The target is a DUF2019 domain-containing protein from Hyphomicrobiales.

Target sequence: MKRDEDLGALSSEEIVKRFEQLCIEQYDAMDREERGRVNRLVWRIHALEMELKSRPGDQRRLLRRFFGHSNMQVRLSAAHANLAIDYPAARREIQDIADSKWGPQCGDAGMTLINLDNGIYRPT

Starting binder: GAREKLQKLIAEVRASDDEEEVRRLAGEINIIIFQNDISEDDFREAAFAVVKKIAGEEKAKEIMKRLDGLPPDTRRFHFFRGLS

Structure prediction before any mutation:
């Protein structure tokens, strides 16, 4: 498995593909209630997001293609990553996930909306 | 250990009147919670202290009640996302 310190050598498209792959893996870990694996994936996905953020033009915008994705964890993670870039679109995506009542992602989306509305979550 | 570091950070949150300092401390708390095997009780204490300073006690109680409805696997991540 490649270590996260190699991210600078990857193209943005390679990072976007890995973001999708890790979010799908995180979905599977959540479905199987593998708490340790879910938590370890948090930091790996975060590192991919931060690398995209650091690139010219904030390449997190590339994750916009995952809005409406068939995997709900991919949808939710991509929406989070775009809240600072296109708030209305990202918030609408999160609201749609919350309204879907699907799996743990609907609850996570609902909490995200509460934290946004109360100023607890400040996207940057 | 990790629990002692967490308790020190919680005490700093409680003593602070500066929202930006509370948010920085929350980021340090987040690192500890995701890198260690912190109990649910300790996590909830930290979360309440932070949210109380940002949104007030009554809202913090409401938010903590809703937190109980989330899966344990992801509640910690979503709760501290955006605070660091």
């Amino acid at each position: 498995m490649k270590r996260d310190e190699d991210l600078g050598a990857l193209s943005s498209e390679e990072i976007v593909k890995r973001f999708e792959q890790l979010c799908i893996e995180q979905y599977d870990a959540m479905d199987r209630e593998e708490r340790g694996r879910v938590n370890r994936l948090v930091w790996r996905i975060h590192a991919l997001e931060m690398e995209l953020k650091s690139r010219p033009g904030d390449q997190r915008r590339l994750l916009r293609r995952f809005f409406g994705h068939s995997n709900m964890q991919v949808r939710l993670s991509a929406a989070h990553a775009n809240l600072a870039i296109d708030y209305p679109a990202a918030r609408r995506e999160i609201q749609d996930i919350a309204d879907s009542k699907w799996g743990p992602q609907c609850g996570d989306a609902g909490m995200t909306l509460i934290n946004l509305d109360n100023g607890i979550y400040r996207p940057t | 250990g990790a629990r002692e570091k967490l308790q020190k950070l919680i005490a700093e949150v409680r003593a602070s009147d500066d929202e930006e300092e509370v948010r920085r401390l929350a980021g340090e708390i987040n690192i500890i919670i995701f890198q260690n095997d912190i109990s649910e009780d300790d996590f909830r204490e930290a979360a309440f202290a932070v949210v109380k300073k940002i949104a007030g006690e009554e809202k913090a109680k409401e938010i903590m009640k809703r937190l109980d409805g989330l899966p344990p696997d992801t509640r910690r991540f979503h709760f501290f996302r955006g605070l660091s």

All structures and effects on binding described here come from computation, not from experiment.

## Mutant 1: D73M

Binder loop residue Asp73 lies against target Arg35 without forming a salt bridge. With methionine in its place, predicted affinity rises. Met73 keeps that contact and also reaches target Val38, so a flexible hydrophobic chain probably suits this surface better than a short acid. This mutant becomes the parent, the design on which further substitutions are made.

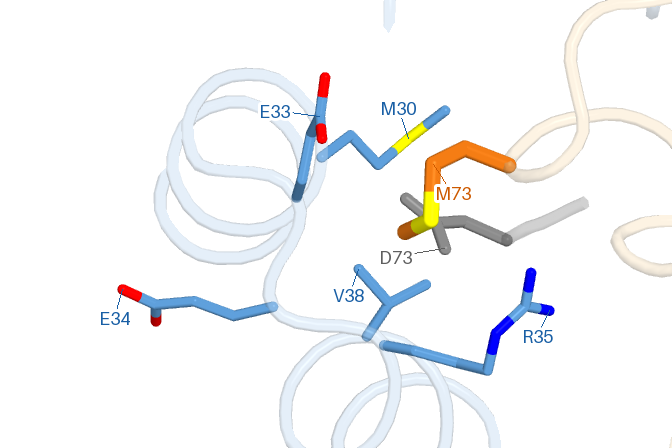
D73M near target Arg35 and Val38, with the old side chain gray, the new one orange and target residues blue. Each close-up shows one of several predicted models, with close polar atoms joined by dashes; the discussion ignores those that don't recur across predictions.

## Mutant 2: E20R, P72I

Glu20, in binder helix 2, forms a salt bridge with target Arg122, while loop residue Pro72 grazes target Arg35. Predicted affinity falls, and the parent stays. Neither new side chain holds a contact, although binder Glu19 takes over the bridge. Placing a positive charge near Arg122 may be costly, but the proline substitution could also be responsible.

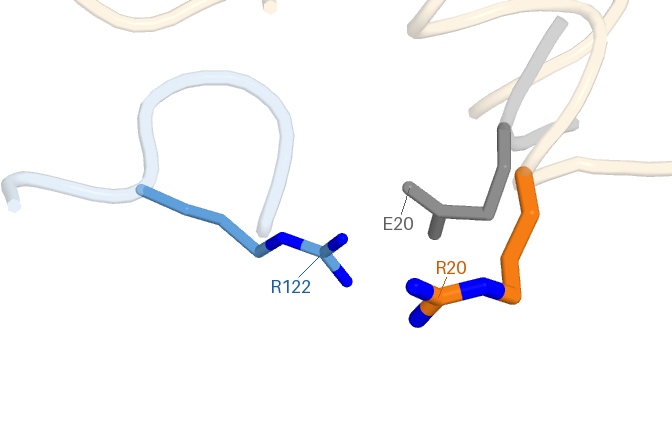
E20R beside target Arg122.

## Mutant 3: M73Y, G82Y

Binder Met73 touches target Arg35 and Val38, and loop residue Gly82 makes a backbone-to-backbone hydrogen bond with target Arg122. The two tyrosines lower predicted affinity and are not kept. Tyr73 trades Val38 for target Met30. Tyr82 hydrogen-bonds to target His80 and meets target Tyr121, but the backbone bond is gone, as are the contacts of binder Ile31 and Gln35 with target Trp43. The added bulk may unsettle the fit.

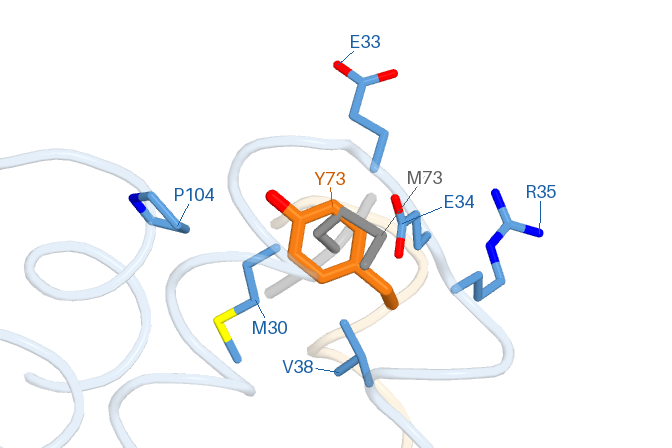
M73Y among target Met30, Arg35 and Val38.

## Mutant 4: P72A

Binder Pro72, which only brushes target Arg35, is changed alone. Predicted affinity falls, so proline stays. Ala72 has no lasting contact, but so small a loss hardly explains the result. Proline restricts the backbone and may help hold the binding loop in shape.

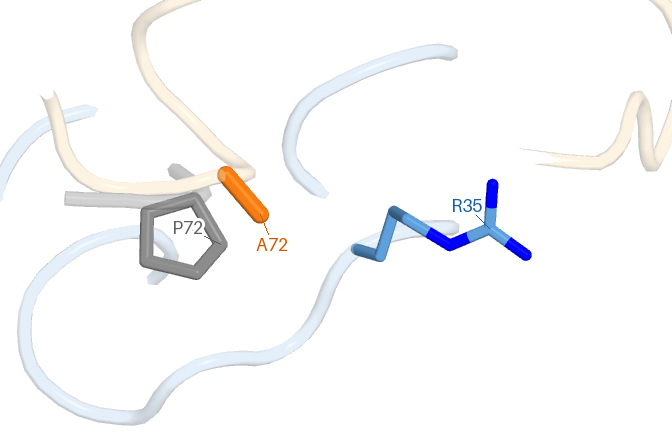
P72A near target Arg35.

## Mutant 5: I31V, F34H, R66W, R81N

In binder helix 2, Ile31 touches target Trp43, and Phe34 touches target Asn39, Val42 and Trp43. Arg66 in helix 4 meets target Ile114. Loop residue Arg81 forms a salt bridge with target Glu49, lies against target His80 and hydrogen-bonds to target Tyr121.

The set is dropped after a fall in predicted affinity. Val31 keeps Trp43, His34 loses Asn39, and Trp66 spreads onto target Gly110 and Met111. Asn81, short and neutral, retains only a faint contact with Tyr121. Losing the arginine's network is a plausible cause, though it is not tested separately.

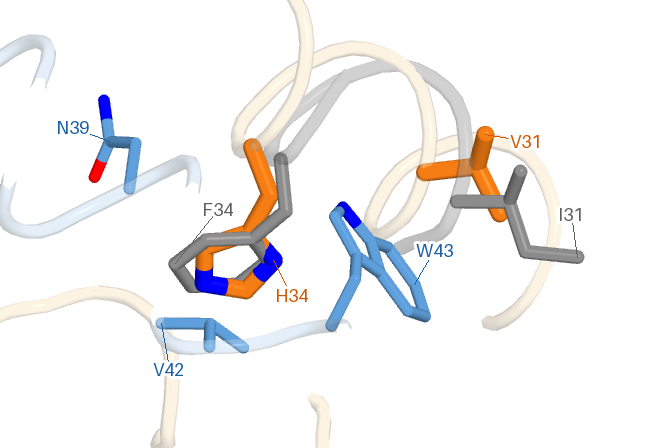
F34H and I31V by target Asn39, Val42 and Trp43.

## Mutant 6: E19H, F34N

Binder Glu19, in helix 2, sits at the fringe of target Arg122, while Phe34 covers target Asn39, Val42 and Trp43. Predicted affinity falls sharply, and the parent is retained. His19 makes no stable contact, and Asn34 keeps only Trp43. A small polar amide may be a poor cover for hydrophobic Val42, although removing an acid near Arg122 could contribute.

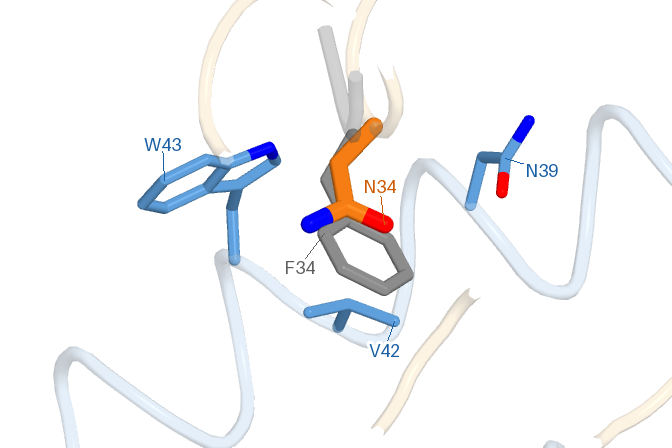
F34N facing target Asn39, Val42 and Trp43.

## Mutant 7: E20R, L67F

The charge reversal at binder Glu20, partner of target Arg122, is now paired with a change at Leu67, which rests on target Met111 from helix 4. Predicted affinity falls again, and neither is kept. Arg20 finds no partner, binder Glu19 picks up the bridge, and Phe67 only skims Met111. Two declines involving E20R suggest that an acid is preferred here, though neither isolates it.

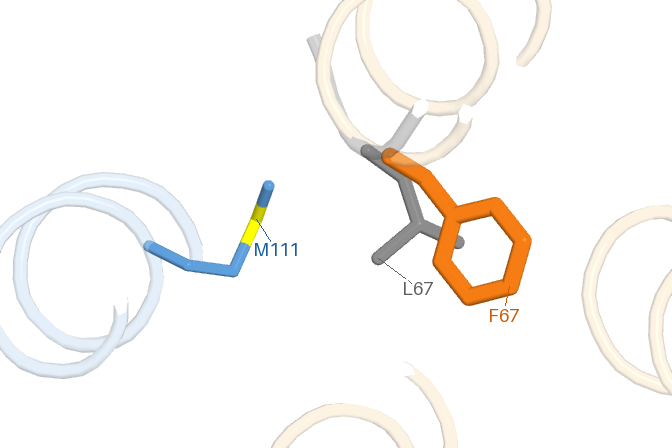
L67F beside target Met111.

## Mutant 8: E40S

Glu40, in binder helix 3, forms a salt bridge with target Arg35. Serine leaves predicted affinity essentially unchanged, and the parent stays. Ser40 loses the bridge, while binder His78 gains a hydrogen bond to target Asp108. Either the two offset each other or the bridge is worth little, as is common for exposed charge pairs.

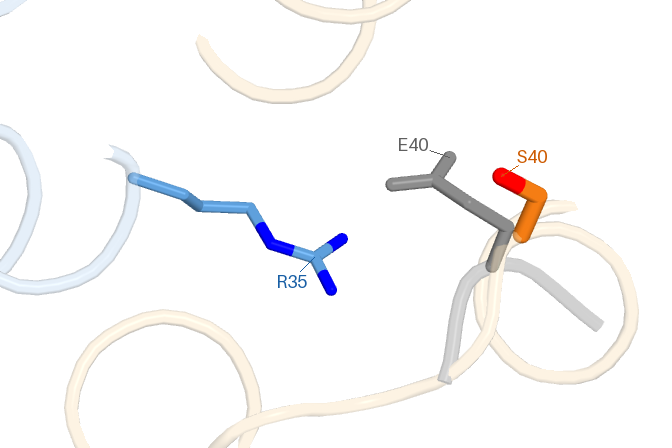
E40S near target Arg35.

## Mutant 9: F34P, R66N

Binder Phe34 contacts target Asn39, Val42 and Trp43, and binder Arg66 contacts target Ile114. Predicted affinity holds about level, so the pair is not adopted. Pro34 keeps only Val42, and Asn66 still reaches Ile114. The binder shifts, bringing its Val51 onto target Ile120 and its Phe79 onto target Asn115. These gains may compensate, and an aromatic ring at position 34 appears dispensable in this pose.

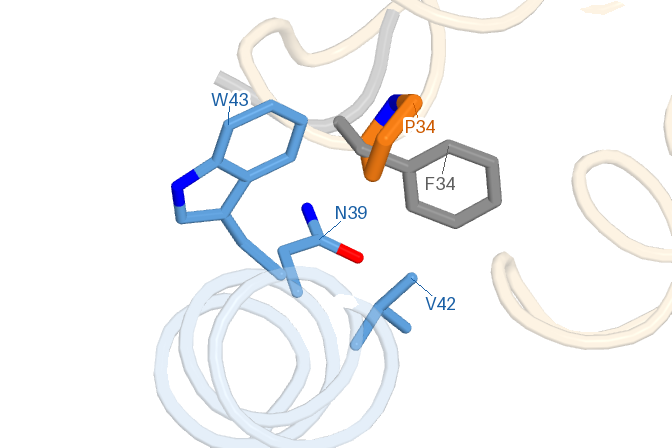
F34P by target Asn39, Val42 and Trp43.

## Mutant 10: I33V, F34H, A55E, I63T

In binder helix 2, Ile33 grazes target Asn39, beside Phe34 on the target's Val42 and Trp43 patch. Ala55 in helix 3 sits against target Ile120, and Ile63 in helix 4 lightly touches target Met111, Ile114, Asn115 and Ile120.

Predicted affinity falls steeply, and the mutant is discarded. It cannot be placed reliably on the target, so its contacts are unknown. Glu55 and Thr63 would bring charge and polarity to a largely hydrophobic surface, which is one possible explanation.

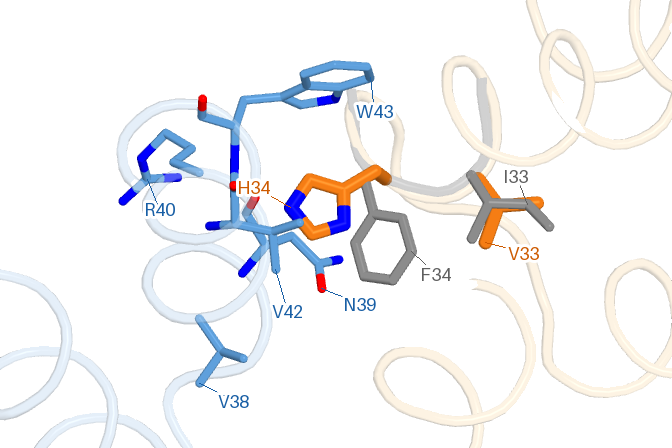
F34H and I33V laid onto the parent's pose, near target Asn39, Val42 and Trp43.

## Mutant 11: R23Y

Arg23, in binder helix 2, hydrogen-bonds to the backbone of target Gly119 and Ile120 and lies against target Arg122 despite their like charges. Tyrosine brings a fall in predicted affinity and is not kept. It retains the Gly119 bond and the Arg122 contact but loses Ile120, and binder Arg81 loses its bridge to target Glu49. Arginine's ability to donate several hydrogen bonds seems to outweigh any repulsion.

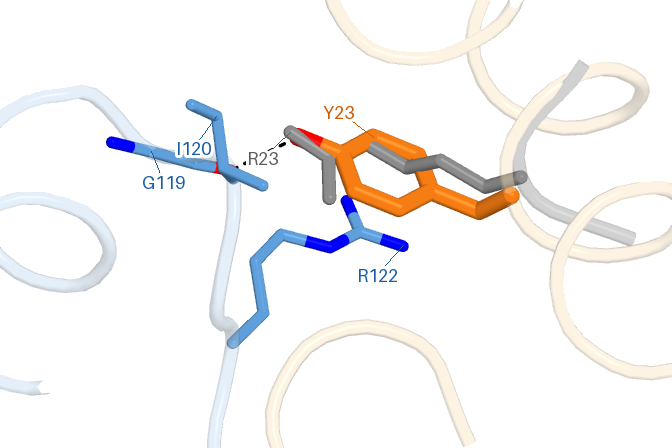
R23Y by target Gly119, Ile120 and Arg122.

## Mutant 12: F34H, E40D, G69E, H78Y

Binder Phe34 touches target Asn39, Val42 and Trp43, and Glu40 pairs with target Arg35. Gly69, in helix 4, has no regular partner. Loop residue His78 lies against target Leu76, His80 and Asp108.

Predicted affinity rises, and all four enter the new parent. Tyr78 takes different partners, hydrogen-bonding to target Gln26 and resting against Gln26 and Val42, while binder Phe77 gains target Arg35 and Asn39. His34 keeps Val42, Asp40 preserves the bridge, and Glu69 stays free. Tyrosine's ring and hydroxyl suit this mixed polar and hydrophobic site, but the gain cannot be assigned to one substitution.

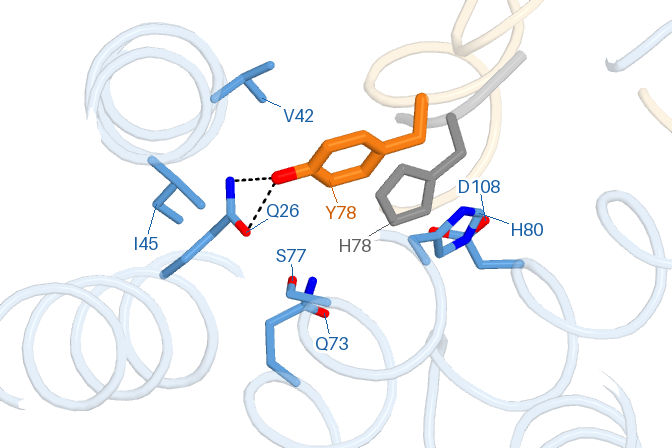
H78Y among target Gln26, Val42, His80 and Asp108.

## Mutant 13: L67Y, T74S

Binder Leu67 rests on target Met111. Loop residue Thr74 hydrogen-bonds to the backbone of target Pro104 and touches Pro104 and target Asp108. Together the substitutions raise predicted affinity and are carried forward. Tyr67 stays on Met111. Ser74 keeps the Pro104 bond, adds contact with target Gly107 and forms a backbone-to-backbone bond with Asp108, while binder Met73 gains target Met30. Removing threonine's methyl may let the loop settle closer, though Tyr67 could share the credit.

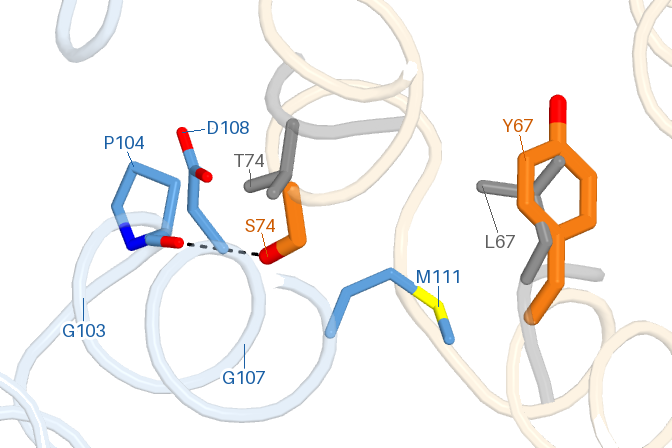
T74S and L67Y by target Pro104, Gly107, Asp108 and Met111.

## Mutant 14: R23K

Binder Arg23 still bonds to the backbone of target Gly119 and Ile120, alongside target Arg122. Lysine preserves the charge, yet predicted affinity falls a long way, and arginine stays. Lys23 holds only the Ile120 bond and remains near Arg122's positive charge. Binder Glu20 cedes its bridge to Glu19, and binder Arg81 loses its bonds to target Glu49 and Tyr121. As with tyrosine, one backbone bond replaces two, suggesting that arginine's broad guanidinium group anchors this region.

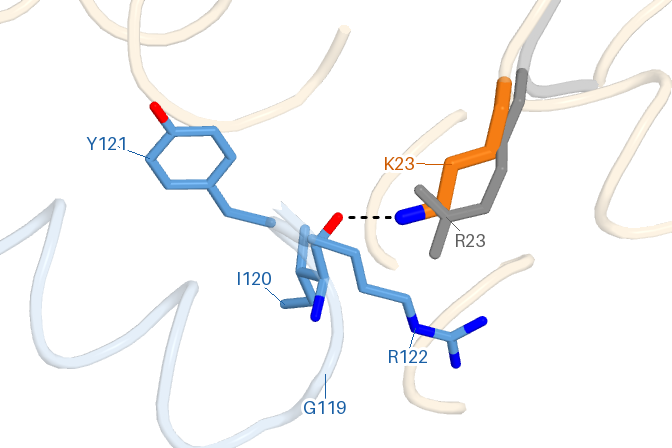
R23K by target Gly119, Ile120 and Arg122.

## Mutant 15: L70N

Binder loop residue Leu70 lies over target Gly107 and Met111. There is no clear change in predicted affinity with asparagine, and leucine is retained. Asn70 makes only slight contact with either, but binder Ser74 and Arg75 gain hydrogen bonds to target Gly107 and Asp108, respectively. These may balance the lost hydrophobic packing.

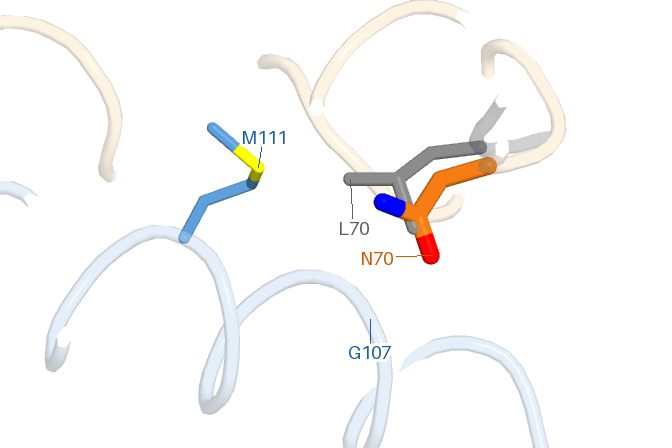
L70N over target Gly107 and Met111.

## Mutant 16: E19R, K59W, Y67E, S74K

Binder Glu19 grazes target Arg122. In helix 4, Lys59 touches target Asn118 and Tyr67 touches target Met111, while Ser74 nestles against target Pro104, Gly107 and Asp108. A large fall in predicted affinity rules the set out. No dependable binding mode emerges, so the cause is uncertain. Lys74 may be too long for its tight site, Glu67 puts a charge by a hydrophobic residue, and Arg19 could repel Arg122.

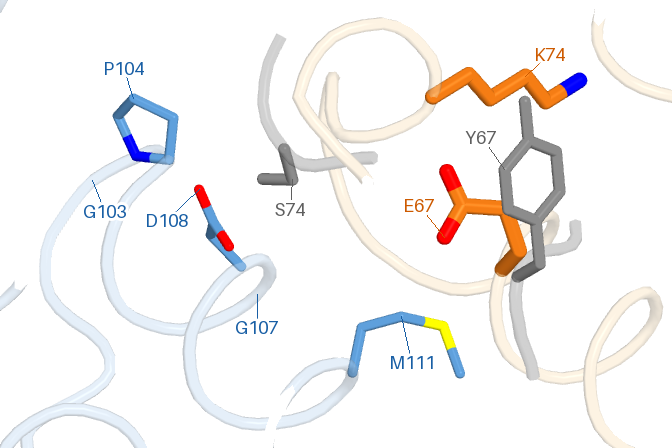
S74K and Y67E laid onto the parent's pose, near target Pro104, Gly107, Asp108 and Met111.

## Mutant 17: H34W, G82D

In the current parent, binder His34 touches target Asn39, Val42 and Trp43, and Gly82 makes its backbone bond with target Arg122. Predicted affinity falls, leaving the parent in place. Trp34 loses Asn39, and binder Tyr78 loses its hydrogen bond to target Gln26. Asp82 touches target Tyr121 but gives up the backbone bond, just as Tyr82 does. Glycine may allow a conformation that larger residues disfavor, though both replacements come with a second substitution.

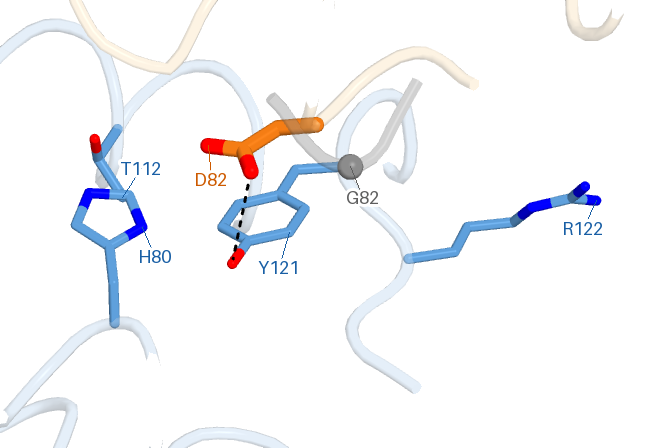
G82D near target His80, Tyr121 and Arg122.

## What the predictions favor

Mutant 13 is the best design, with predicted affinity far above the start and a confidently modelled interface. It carries F34H, E40D, L67Y, G69E, D73M, T74S and H78Y.

Final binder: GAREKLQKLIAEVRASDDEEEVRRLAGEINIIIHQNDISDDDFREAAFAVVKKIAGEEKAKEIMKRYDELPPMSRRFYFFRGLS

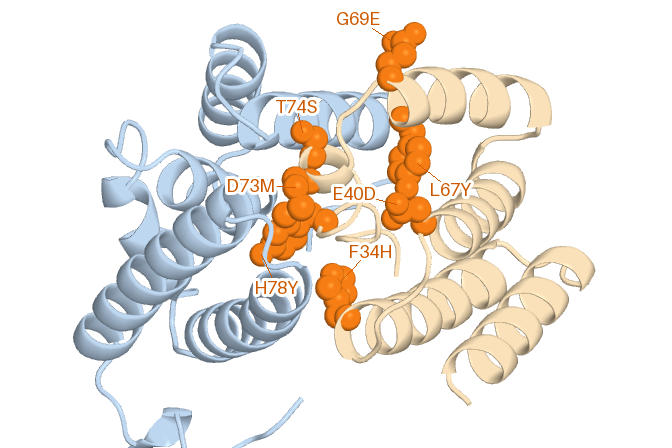
The final complex, with the target pale blue, the binder pale orange and side chains that differ from the start as orange spheres.

Along target Gly119 to Arg122, the predictions favor binder Arg23, which bonds to two backbone positions and outperforms both lysine and tyrosine. Less directly, they support an acid at binder position 20 for target Arg122, glycine at 82 for the backbone bond, and Arg81 for target Glu49 and Tyr121.

In the binder's long loop, they favor proline at 72 and methionine over aspartate at 73, which ends up against target Met30 and Glu33. A small hydroxyl side chain at 74 near target Pro104 and a tyrosine at 78 reaching target Gln26 and Val42 also fit, although each arrives with other substitutions.

The target's hydrophobic Met111, Ile114 and Ile120 are covered by binder residues including Ile54, Ala55, Ile63 and Tyr67. Binder position 34 accepts phenylalanine, histidine or, with a shifted pose, proline against target Val42, and positions 40 and 70 appear tolerant. The predictions argue against replacing binder Arg23 or Pro72 and, more tentatively, against adding positive charge near target Arg122, placing acids against the hydrophobic surface, or crowding binder positions 74 and 82.